# A nanobody against a HEPN domain-containing protein

The target, from Longimicrobium sp.: MAFDPERWLDVAEICCSTIPGVSREALLRTALNRAYYAALLALKQRIEAVQGVGAVPAWRTHDAIKQAIRMGGDSFEEIRKDLETLRKAREQADYVLSTEDLQRDSVHLSVTRSRRLIRNRIKALPEAEFRRLRVPRG

The starting nanobody: EVQLVESGGGLVQPGGSLRLSCAASGGTISRDVMGWFRQAPGKEREFVAAIDTRDGTTAYADSVKGRFTISADNSKNTAYLQMNSLKPEDTAVYYCAKWDTNARTDWGQGTLVTVSS

Predicted structure:
Amino acid sequence: MAFDPERWLDVAEICCSTIPGVSREALLRTALNRAYYAALLALKQRIEAVQGVGAVPAWRTHDAIKQAIRMGGDSFEEIRKDLETLRKAREQADYVLSTEDLQRDSVHLSVTRSRRLIRNRIKALPEAEFRRLRVPRG
Amino acid sequence: EVQLVESGGGLVQPGGSLRLSCAASGGTISRDVMGWFRQAPGKEREFVAAIDTRDGTTAYADSVKGRFTISADNSKNTAYLQMNSLKPEDTAVYYCAKWDTNARTDWGQGTLVTVSS
């Protein structure tokens, strides 16, 4: 059985809790990272379910999916916008070392957006929409 | 420029109810995640509830599940927090937050809720 990328949101939710001996900020940054990658890999899963394992190149998964859904038309519009929003939050968590409260406070909101995106958009779109995507090869 | 104005706070006895409102201006809430946070004296601000305004997907802190309900009315550009079965430990300043499609968070000024006999 293949791993279900939505399970990364379970990890993200745990990271919203205090864990003794672990930096609270590192946990929150990890939650933002996992919120983005859960959605990205849910897209990969849907594409590969209809186009075959390996259709999304592992070494450029982010870039390949971004390019494919850019060409996906109106059906992918909200997916593109939500994925970009999650990507921006993840980039702040990964690369901005300042300890701004806004980043920390957004963690629960980011996870909420990712769960909706996966359940109500990525998993809800018909297979035909994923079958027609043109995934760049690398 | 988005502005968020909370209202509905006040003094209430344990077991009582309050409804908080968060009215937005200068931008729409219709594509956003709206949230409620609270800060009790001497404590850090903590998450209470969130709603994705597009389809009503919600999340709640464990301490408020079953007692609090977040909702949004996109036509009124307003989010709500219905608080039932209030306890003294719910006493806090409650803040509304808006997390937009650019991953920016906007905050309201806060409204005080006091639960006391």
């Amino acid at each position: 059985m293949a791993f279900d990328p939505e399970r990364w949101l379970d990890v993200a939710e745990i990271c919203c809790s205090t864990i003794p001996g672990v930096s609270r900020e590192a946990l929150l940054r990890t939650a933002l990272n996992r919120a983005y990658y859960a959605a990205l890999l849910a897209l990969k899963q849907r594409i590969e379910a209809v186009q075959g394992v390996g259709a999304v190149p592992a070494w450029r998964t982010h870039d390949a999916i971004k390019q494919a859904i850019r060409m996906g038309g109106d059906s992918f519009e909200e997916i593109r916008k939500d994925l970009e929003t999650l990507r921006k939050a993840r980039e702040q968590a990964d690369y901005v070392l300042s300890t701004e409260d806004l980043q920390r406070d957004s963690v629960h909101l980011s996870v909420t957006r990712s769960r909706r995106l996966i359940r109500n958009r990525i998993k809800a779109l018909p297979e035909a929409e994923f079958r027609r995507l043109r995934v760049p090869r690398g | 420029e988005v502005q968020l104005v909370e209202s509905g706070g006040g003094l209430v006895q344990p077991g009582g109810s309050l409804r908080l409102s968060c009215a937005a201006s200068g931008g729409t809430i219709s594509r956003d995640v709206m949230g409620w946070f609270r800060q009790a004296p001497g404590k850090e601000r903590e998450f209470v509830a969130a709603i994705d305004t597009r389809d009503g997907t919600t999340a709640y802190a464990d301490s408020v599940k079953g007692r609090f309900t977040i909702s949004a009315d996109n036509s009124k550009n307003t989010a709500y927090l219905q608080m039932n079965s209030l306890k003294p430990e719910d006493t806090a300043v409650y803040y509304c937050a808006k997390w937009d499609t650019n991953a920016r968070t906007d905050w309201g000024q806060g409204t005080l809720v006091t639960v006391s006999s």

The site is largely helical, with target Leu109 lying between acidic Asp105 and a basic stretch that includes Arg113 and Arg116. The binder meets it with all three CDR loops and some framework. Numbering is sequential along each chain, not by an antibody scheme.

Every structure and effect here comes from computational prediction, not measurement. Each variant is made from, and compared with, the best design so far, called the reference.

## The loops against the helices

Q: Does p.Asp100Ala improve complementarity with the target?

A: No, predicted binding worsens sharply. Binder Asp100, in CDR3, only grazes target Thr85 and Arg113, yet with alanine the complex cannot be modelled reliably. Such light contacts do not explain the loss.

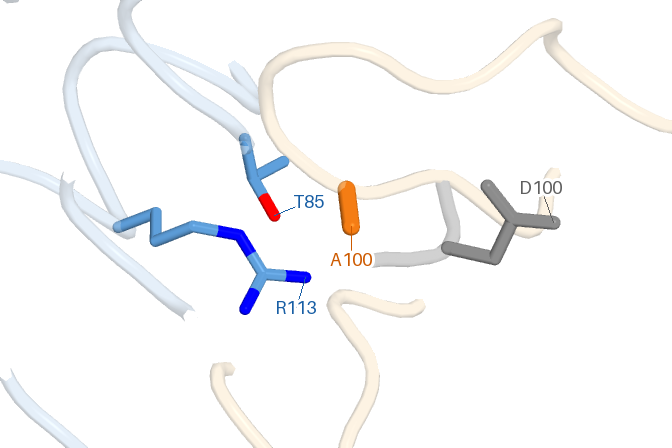
p.Asp100Ala overlaid on the reference pose, with the old side chain gray, the new one orange, and target Thr85 and Arg113 blue. Throughout, dashed lines are the polar contacts of just the one model drawn; only those that persist from model to model count as bonds in the text.

Q: Is p.Gly35Ser + p.Asp55Glu + p.Ala103Ser worth making?

A: Probably not; binding is predicted to fall steeply. In the reference, binder Gly35 brushes target Leu109, Asp55 pairs with target Arg116, and Ala103 rests on target Ala89. All three grow and no dependable pose emerges, so blame cannot be assigned.

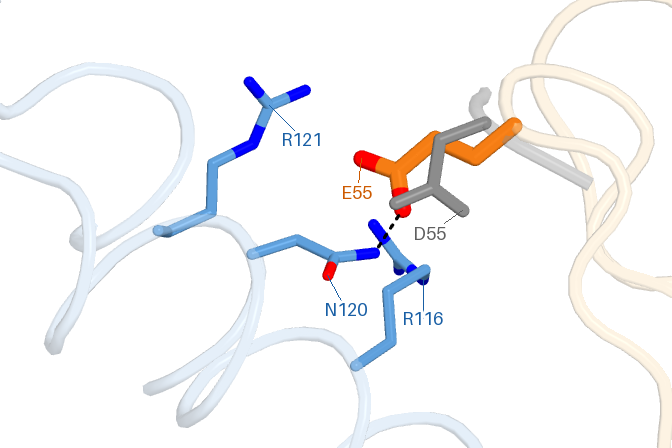
p.Asp55Glu beside target Arg116, Asn120 and Arg121.

Q: Does p.Thr101Leu make the binder stickier?

A: No, it is predicted to be less sticky. Either residue at this CDR3 position makes a backbone hydrogen bond to target Thr85, leaving the decline unexplained.

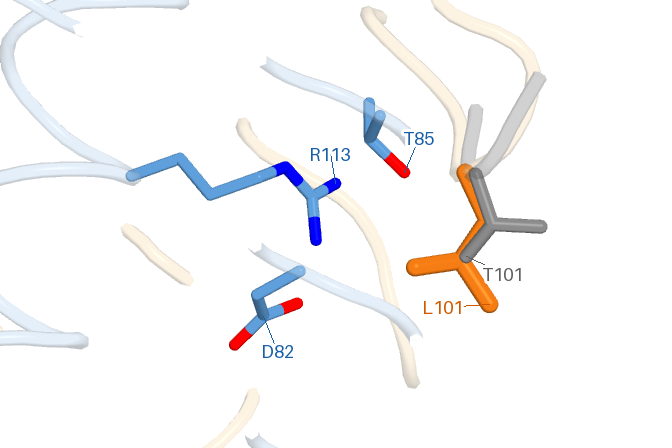
p.Thr101Leu near target Asp82, Thr85 and Arg113.

## CDR2 and the charged surface

Q: Does p.Arg54Lys improve the fit?

A: Yes, predicted binding improves, and this becomes the reference. The CDR2 lysine keeps the salt bridges to target Glu78 and Asp82 and adds packing against target Arg113. Binder Asp52 gains a salt bridge to that arginine, while binder Trp99 loses its backbone bond to it. A smaller cationic group may sit more easily beside the target's arginines.

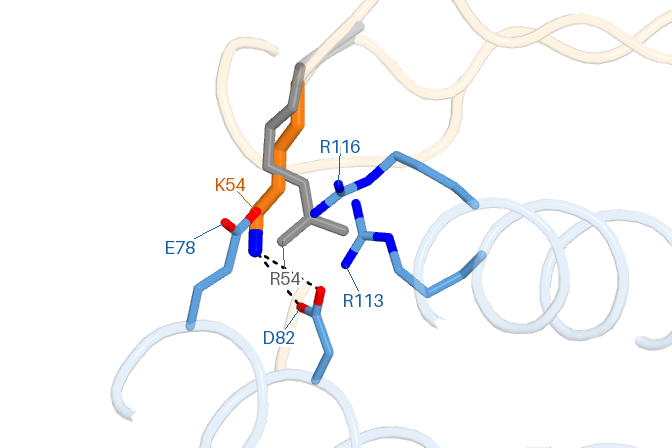
p.Arg54Lys among target Glu78, Asp82, Arg113 and Arg116.

Q: Would p.Arg31Asp + p.Lys54Glu + p.Asp55His be worthwhile?

A: Probably not; a large fall in binding is predicted, with no trustworthy pose. Binder Arg31 had a backbone bond to target Arg113. The other changes point an acid at target Glu78 and Asp82 and withdraw one from target Arg116, plausibly spoiling the charge pairing.

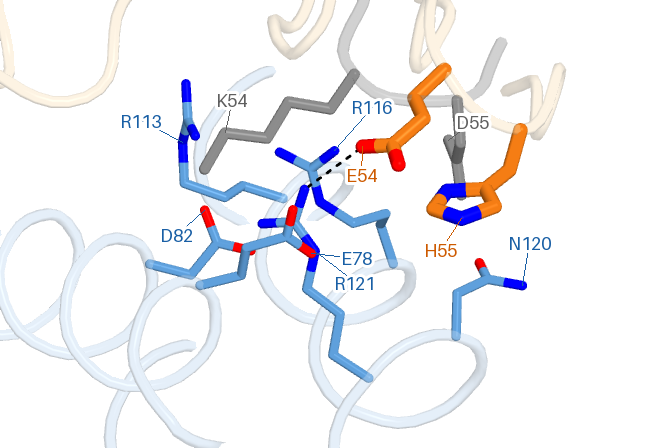
p.Lys54Glu + p.Asp55His with target Glu78, Asp82, Arg116 and Asn120.

Q: Does p.Arg31Thr + p.Lys54Arg + p.Trp99Glu make the binder stickier?

A: No, it is modelled as about equally sticky, and the reference stays. Binder Glu99 trades some of tryptophan's packing for hydrogen bonds to target Ser110 and a salt bridge to target Arg113. Binder positions 31 and 52 lose their bonds to that arginine, and position 54 loses its bridge to target Glu78. Gains and losses may cancel.

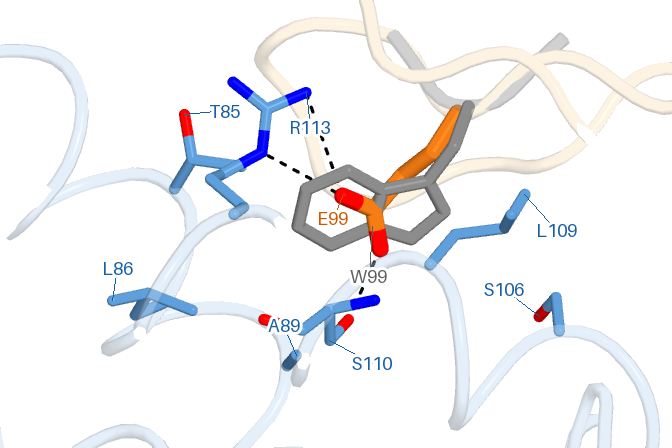
p.Trp99Glu facing target Leu109, Ser110 and Arg113.

Q: Does p.Thr57Glu improve complementarity?

A: No, predicted binding is essentially unchanged, so the change is not kept. This CDR2 residue still lies against target Arg116, exchanging a hydrogen bond to target Asn120 for a salt bridge to target Arg119.

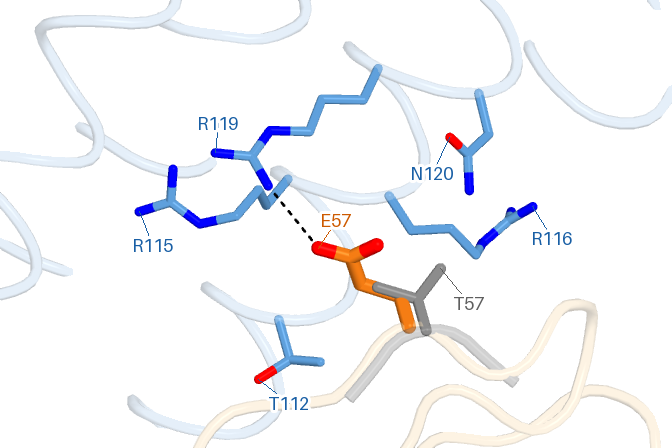
p.Thr57Glu near target Arg116, Arg119 and Asn120.

## Around target Leu109

Q: Is p.Gly35Leu worth trying?

A: Probably not; binding is expected to drop heavily. Binder Gly35, in CDR1, just reaches target Leu109, and the variant cannot be placed with confidence. There may be no room for a side chain, even a hydrophobic one.

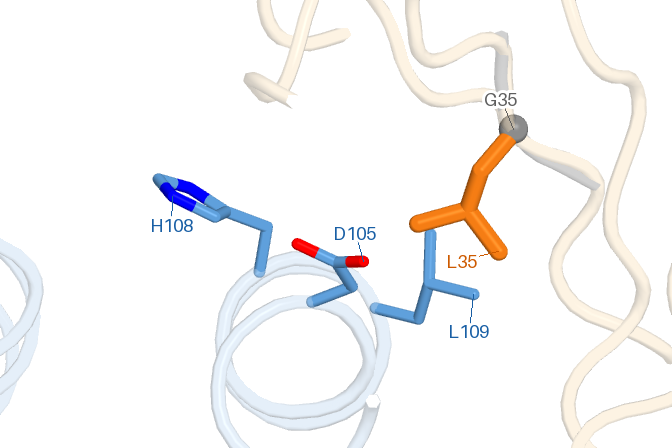
p.Gly35Leu overlaid on the reference pose, with target Asp105, His108 and Leu109.

Q: Does p.Gly35Pro + p.Asp52Asn + p.Lys54Arg make the binder stickier?

A: No, it is predicted to be far less sticky, and its pose is uncertain. It replaces the glycine beside target Leu109, neutralizes an acid paired with target Arg113 and Arg116, and undoes the helpful lysine. Any of these could contribute.

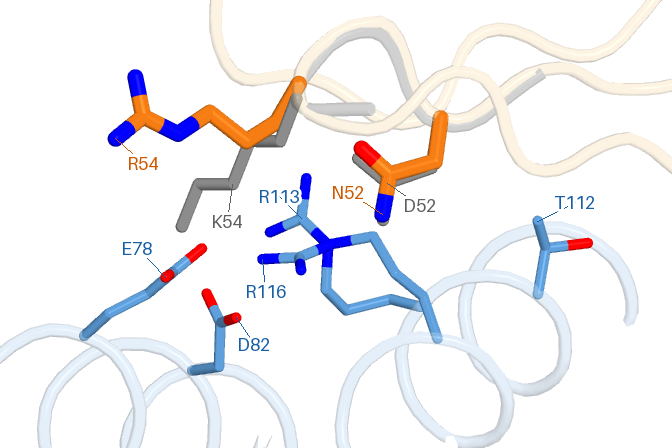
p.Asp52Asn + p.Lys54Arg overlaid on the reference pose, with target Glu78, Asp82, Arg113 and Arg116.

Q: Does p.Thr57Glu + p.Trp99Tyr + p.Thr105Leu improve the fit?

A: Yes, computed binding improves, and all three changes enter the reference. Binder Glu57 reaches target Arg115 and pairs with target Arg119, while binder Tyr99 keeps a ring against target Leu109 and Ser110. Where threonine only skimmed target Ser106, binder Leu105 nestles against target Leu102, Asp105 and Ser106. Binder Asp55 also gains a bridge to target Arg121, though Asp52 loses its bridge to target Arg113. Broader packing may help, but no change can claim the gain alone.

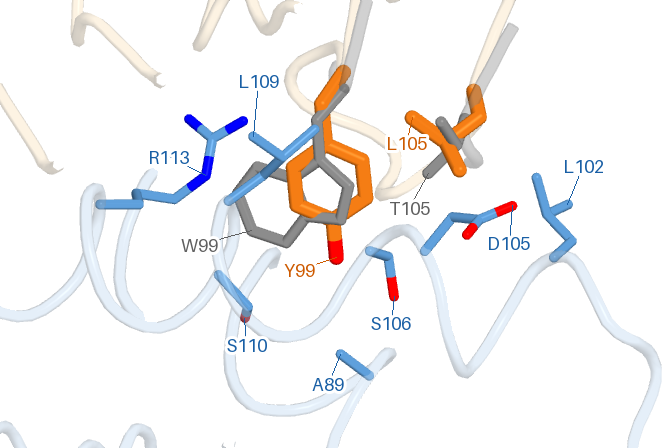
p.Trp99Tyr + p.Thr105Leu against target Leu102, Asp105, Ser106, Leu109 and Ser110.

Q: Is p.Asp52Pro + p.Tyr99Leu + p.Asn102Ser worth it?

A: Not for binding; little change is expected, and the reference stands. Binder Leu99 still covers target Leu109 and Ser110. Binder Pro52 touches target Thr112 and Arg116 without the old salt bridge, and binder Ser102 gives up a hydrogen bond to target Lys88. Those polar links seem dispensable in this combination.

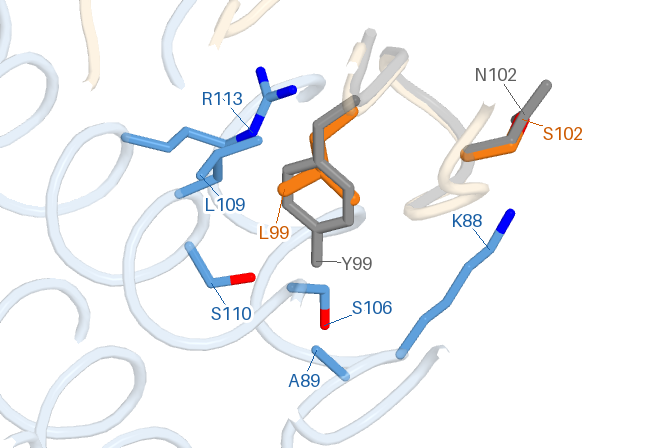
p.Tyr99Leu + p.Asn102Ser with target Lys88, Leu109 and Ser110.

Q: Does p.Tyr99Arg make the binder stickier?

A: No, it is predicted to be much less sticky, with no reliable placement. The ring that lay on target Leu109 gives way to a positive charge, which nearby target Arg113 may repel.

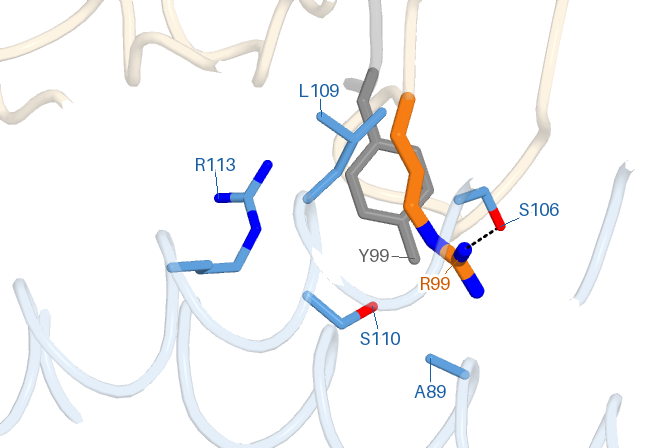
p.Tyr99Arg near target Leu109, Ser110 and Arg113.

Q: Does p.Tyr99Glu improve complementarity?

A: No, modelled binding worsens greatly. Glutamate forms a salt bridge with target Arg113 and a hydrogen bond with target Ser110, but loses packing against target Ser106 and Ser110. Coverage may matter more than charge here. Glutamate was tolerated earlier among different neighbours, however, so its cost seems to depend on context.

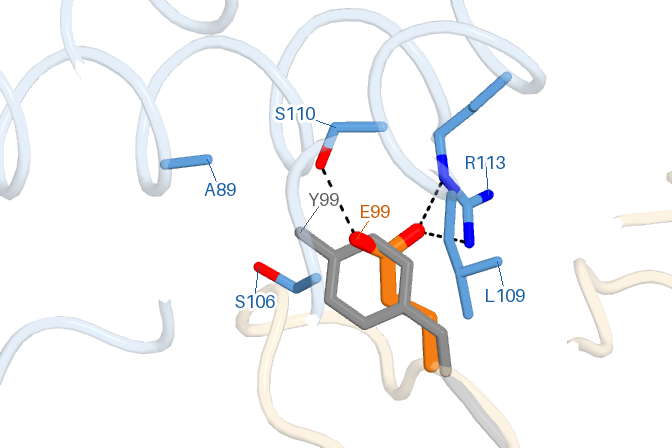
p.Tyr99Glu near target Ser106, Leu109, Ser110 and Arg113.

## Around target Arg116

Q: Is p.Glu57Thr worth making?

A: Probably not; binding is predicted to fall. Threonine recovers the hydrogen bond to target Asn120 but loses target Arg115 and Arg119, and binder Asp55 loses its bridge to target Arg116. Glutamate, neutral earlier, thus helps in this reference, perhaps because it now also lies along target Arg115.

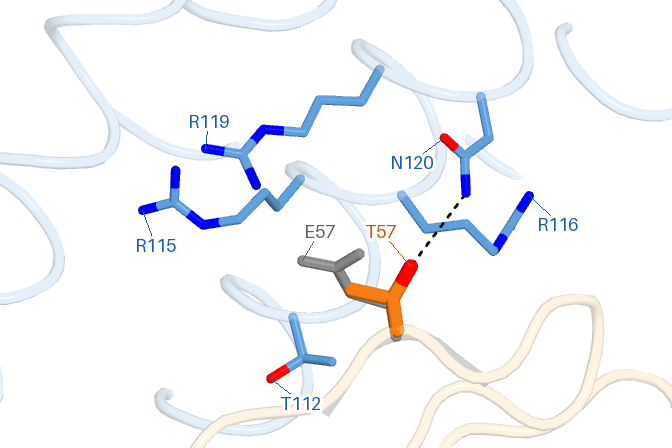
p.Glu57Thr beside target Arg115, Arg116, Arg119 and Asn120.

Q: Does p.Asp52Ser + p.Asp55Thr + p.Leu105Ile make the binder stickier?

A: No, it is computed to be far less sticky, and no convincing complex forms. Both acids paired with target Arg116 disappear, and the side chain against target Leu102 changes shape. Lost charge is a plausible cause, though not isolated here.

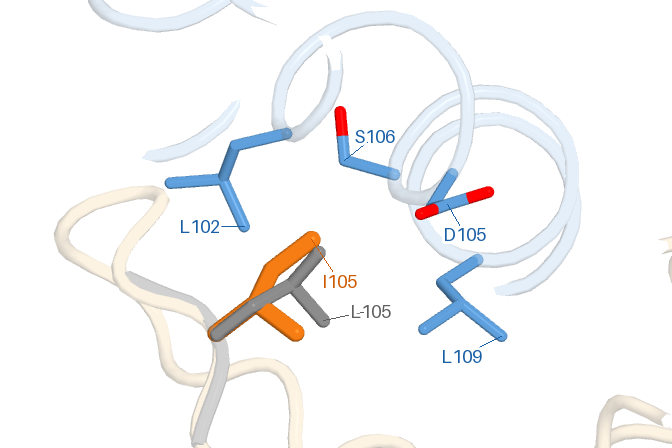
p.Leu105Ile overlaid on the reference pose, with target Leu102, Asp105 and Ser106.

Q: Does p.Asp55Ser improve the fit?

A: No, predicted binding is much worse. Serine still touches target Arg116 and hydrogen-bonds to target Asn120, but cannot replace the salt bridges to target Arg116 and Arg121. The charge appears important.

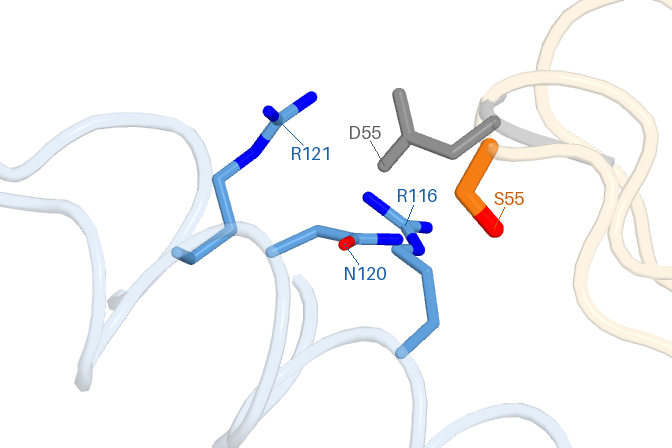
p.Asp55Ser among target Arg116, Asn120 and Arg121.

## CDR3 beside target Thr85

Q: Would p.Gly56Asp + p.Thr101Gln + p.Ala103Gly be worthwhile?

A: Probably, yes. A gain in binding is predicted, and this becomes the reference. Binder Gln101 keeps the backbone bond to target Thr85 and extends to target Lys81, while binder Tyr99 gains a hydrogen bond to target Ser110. Binder position 56 still has no stable contact, and Gly103 only brushes the target. The new contacts may explain the gain, but the changes cannot be separated.

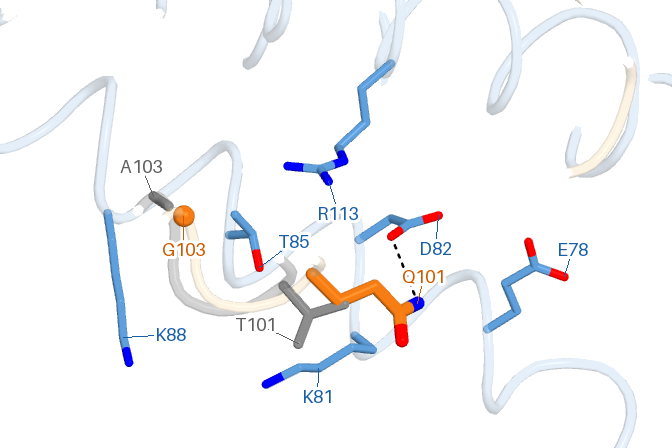
p.Thr101Gln + p.Ala103Gly near target Lys81, Thr85 and Lys88.

## The whole interface

That variant is the best overall, predicted to bind far better than the start. It carries p.Arg54Lys + p.Gly56Asp + p.Thr57Glu + p.Trp99Tyr + p.Thr101Gln + p.Ala103Gly + p.Thr105Leu.

Its sequence: EVQLVESGGGLVQPGGSLRLSCAASGGTISRDVMGWFRQAPGKEREFVAAIDTKDDETAYADSVKGRFTISADNSKNTAYLQMNSLKPEDTAVYYCAKYDQNGRLDWGQGTLVTVSS

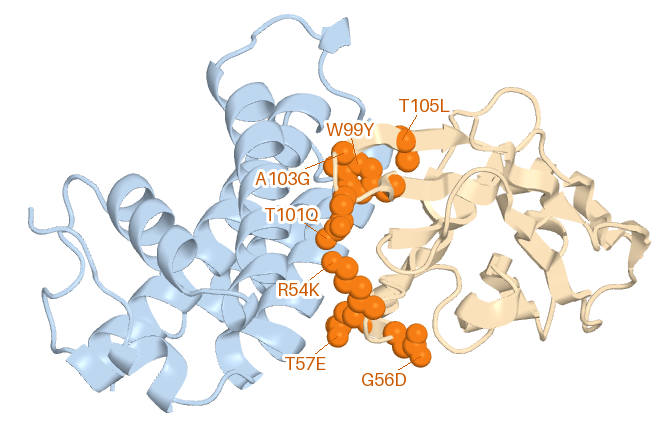
The final complex, with the target pale blue, the binder pale orange and the changed side chains as orange spheres.

The predictions favor a CDR2 that matches the target's charges. Binder Asp55, supported by Glu57 and the more replaceable Asp52, meets target Arg115, Arg116, Arg119 and Arg121, while binder Lys54 pairs with target Asp82.

Along the helix bearing target Leu109, they favor nonpolar and aromatic coverage. Binder Val33, Phe37, Phe47 and Trp107 supply it but were never varied. They are joined by binder Leu105 and a bulky, uncharged residue at 99. Binder Gln101 extends the contact surface, though it and Leu105 were introduced only in combinations.

The predictions argue against removing binder Asp55 or Asp100, putting leucine at 101, or replacing Tyr99 with a charged residue. Binder Gly35 also seems best left alone, since every variant that altered it fared far worse.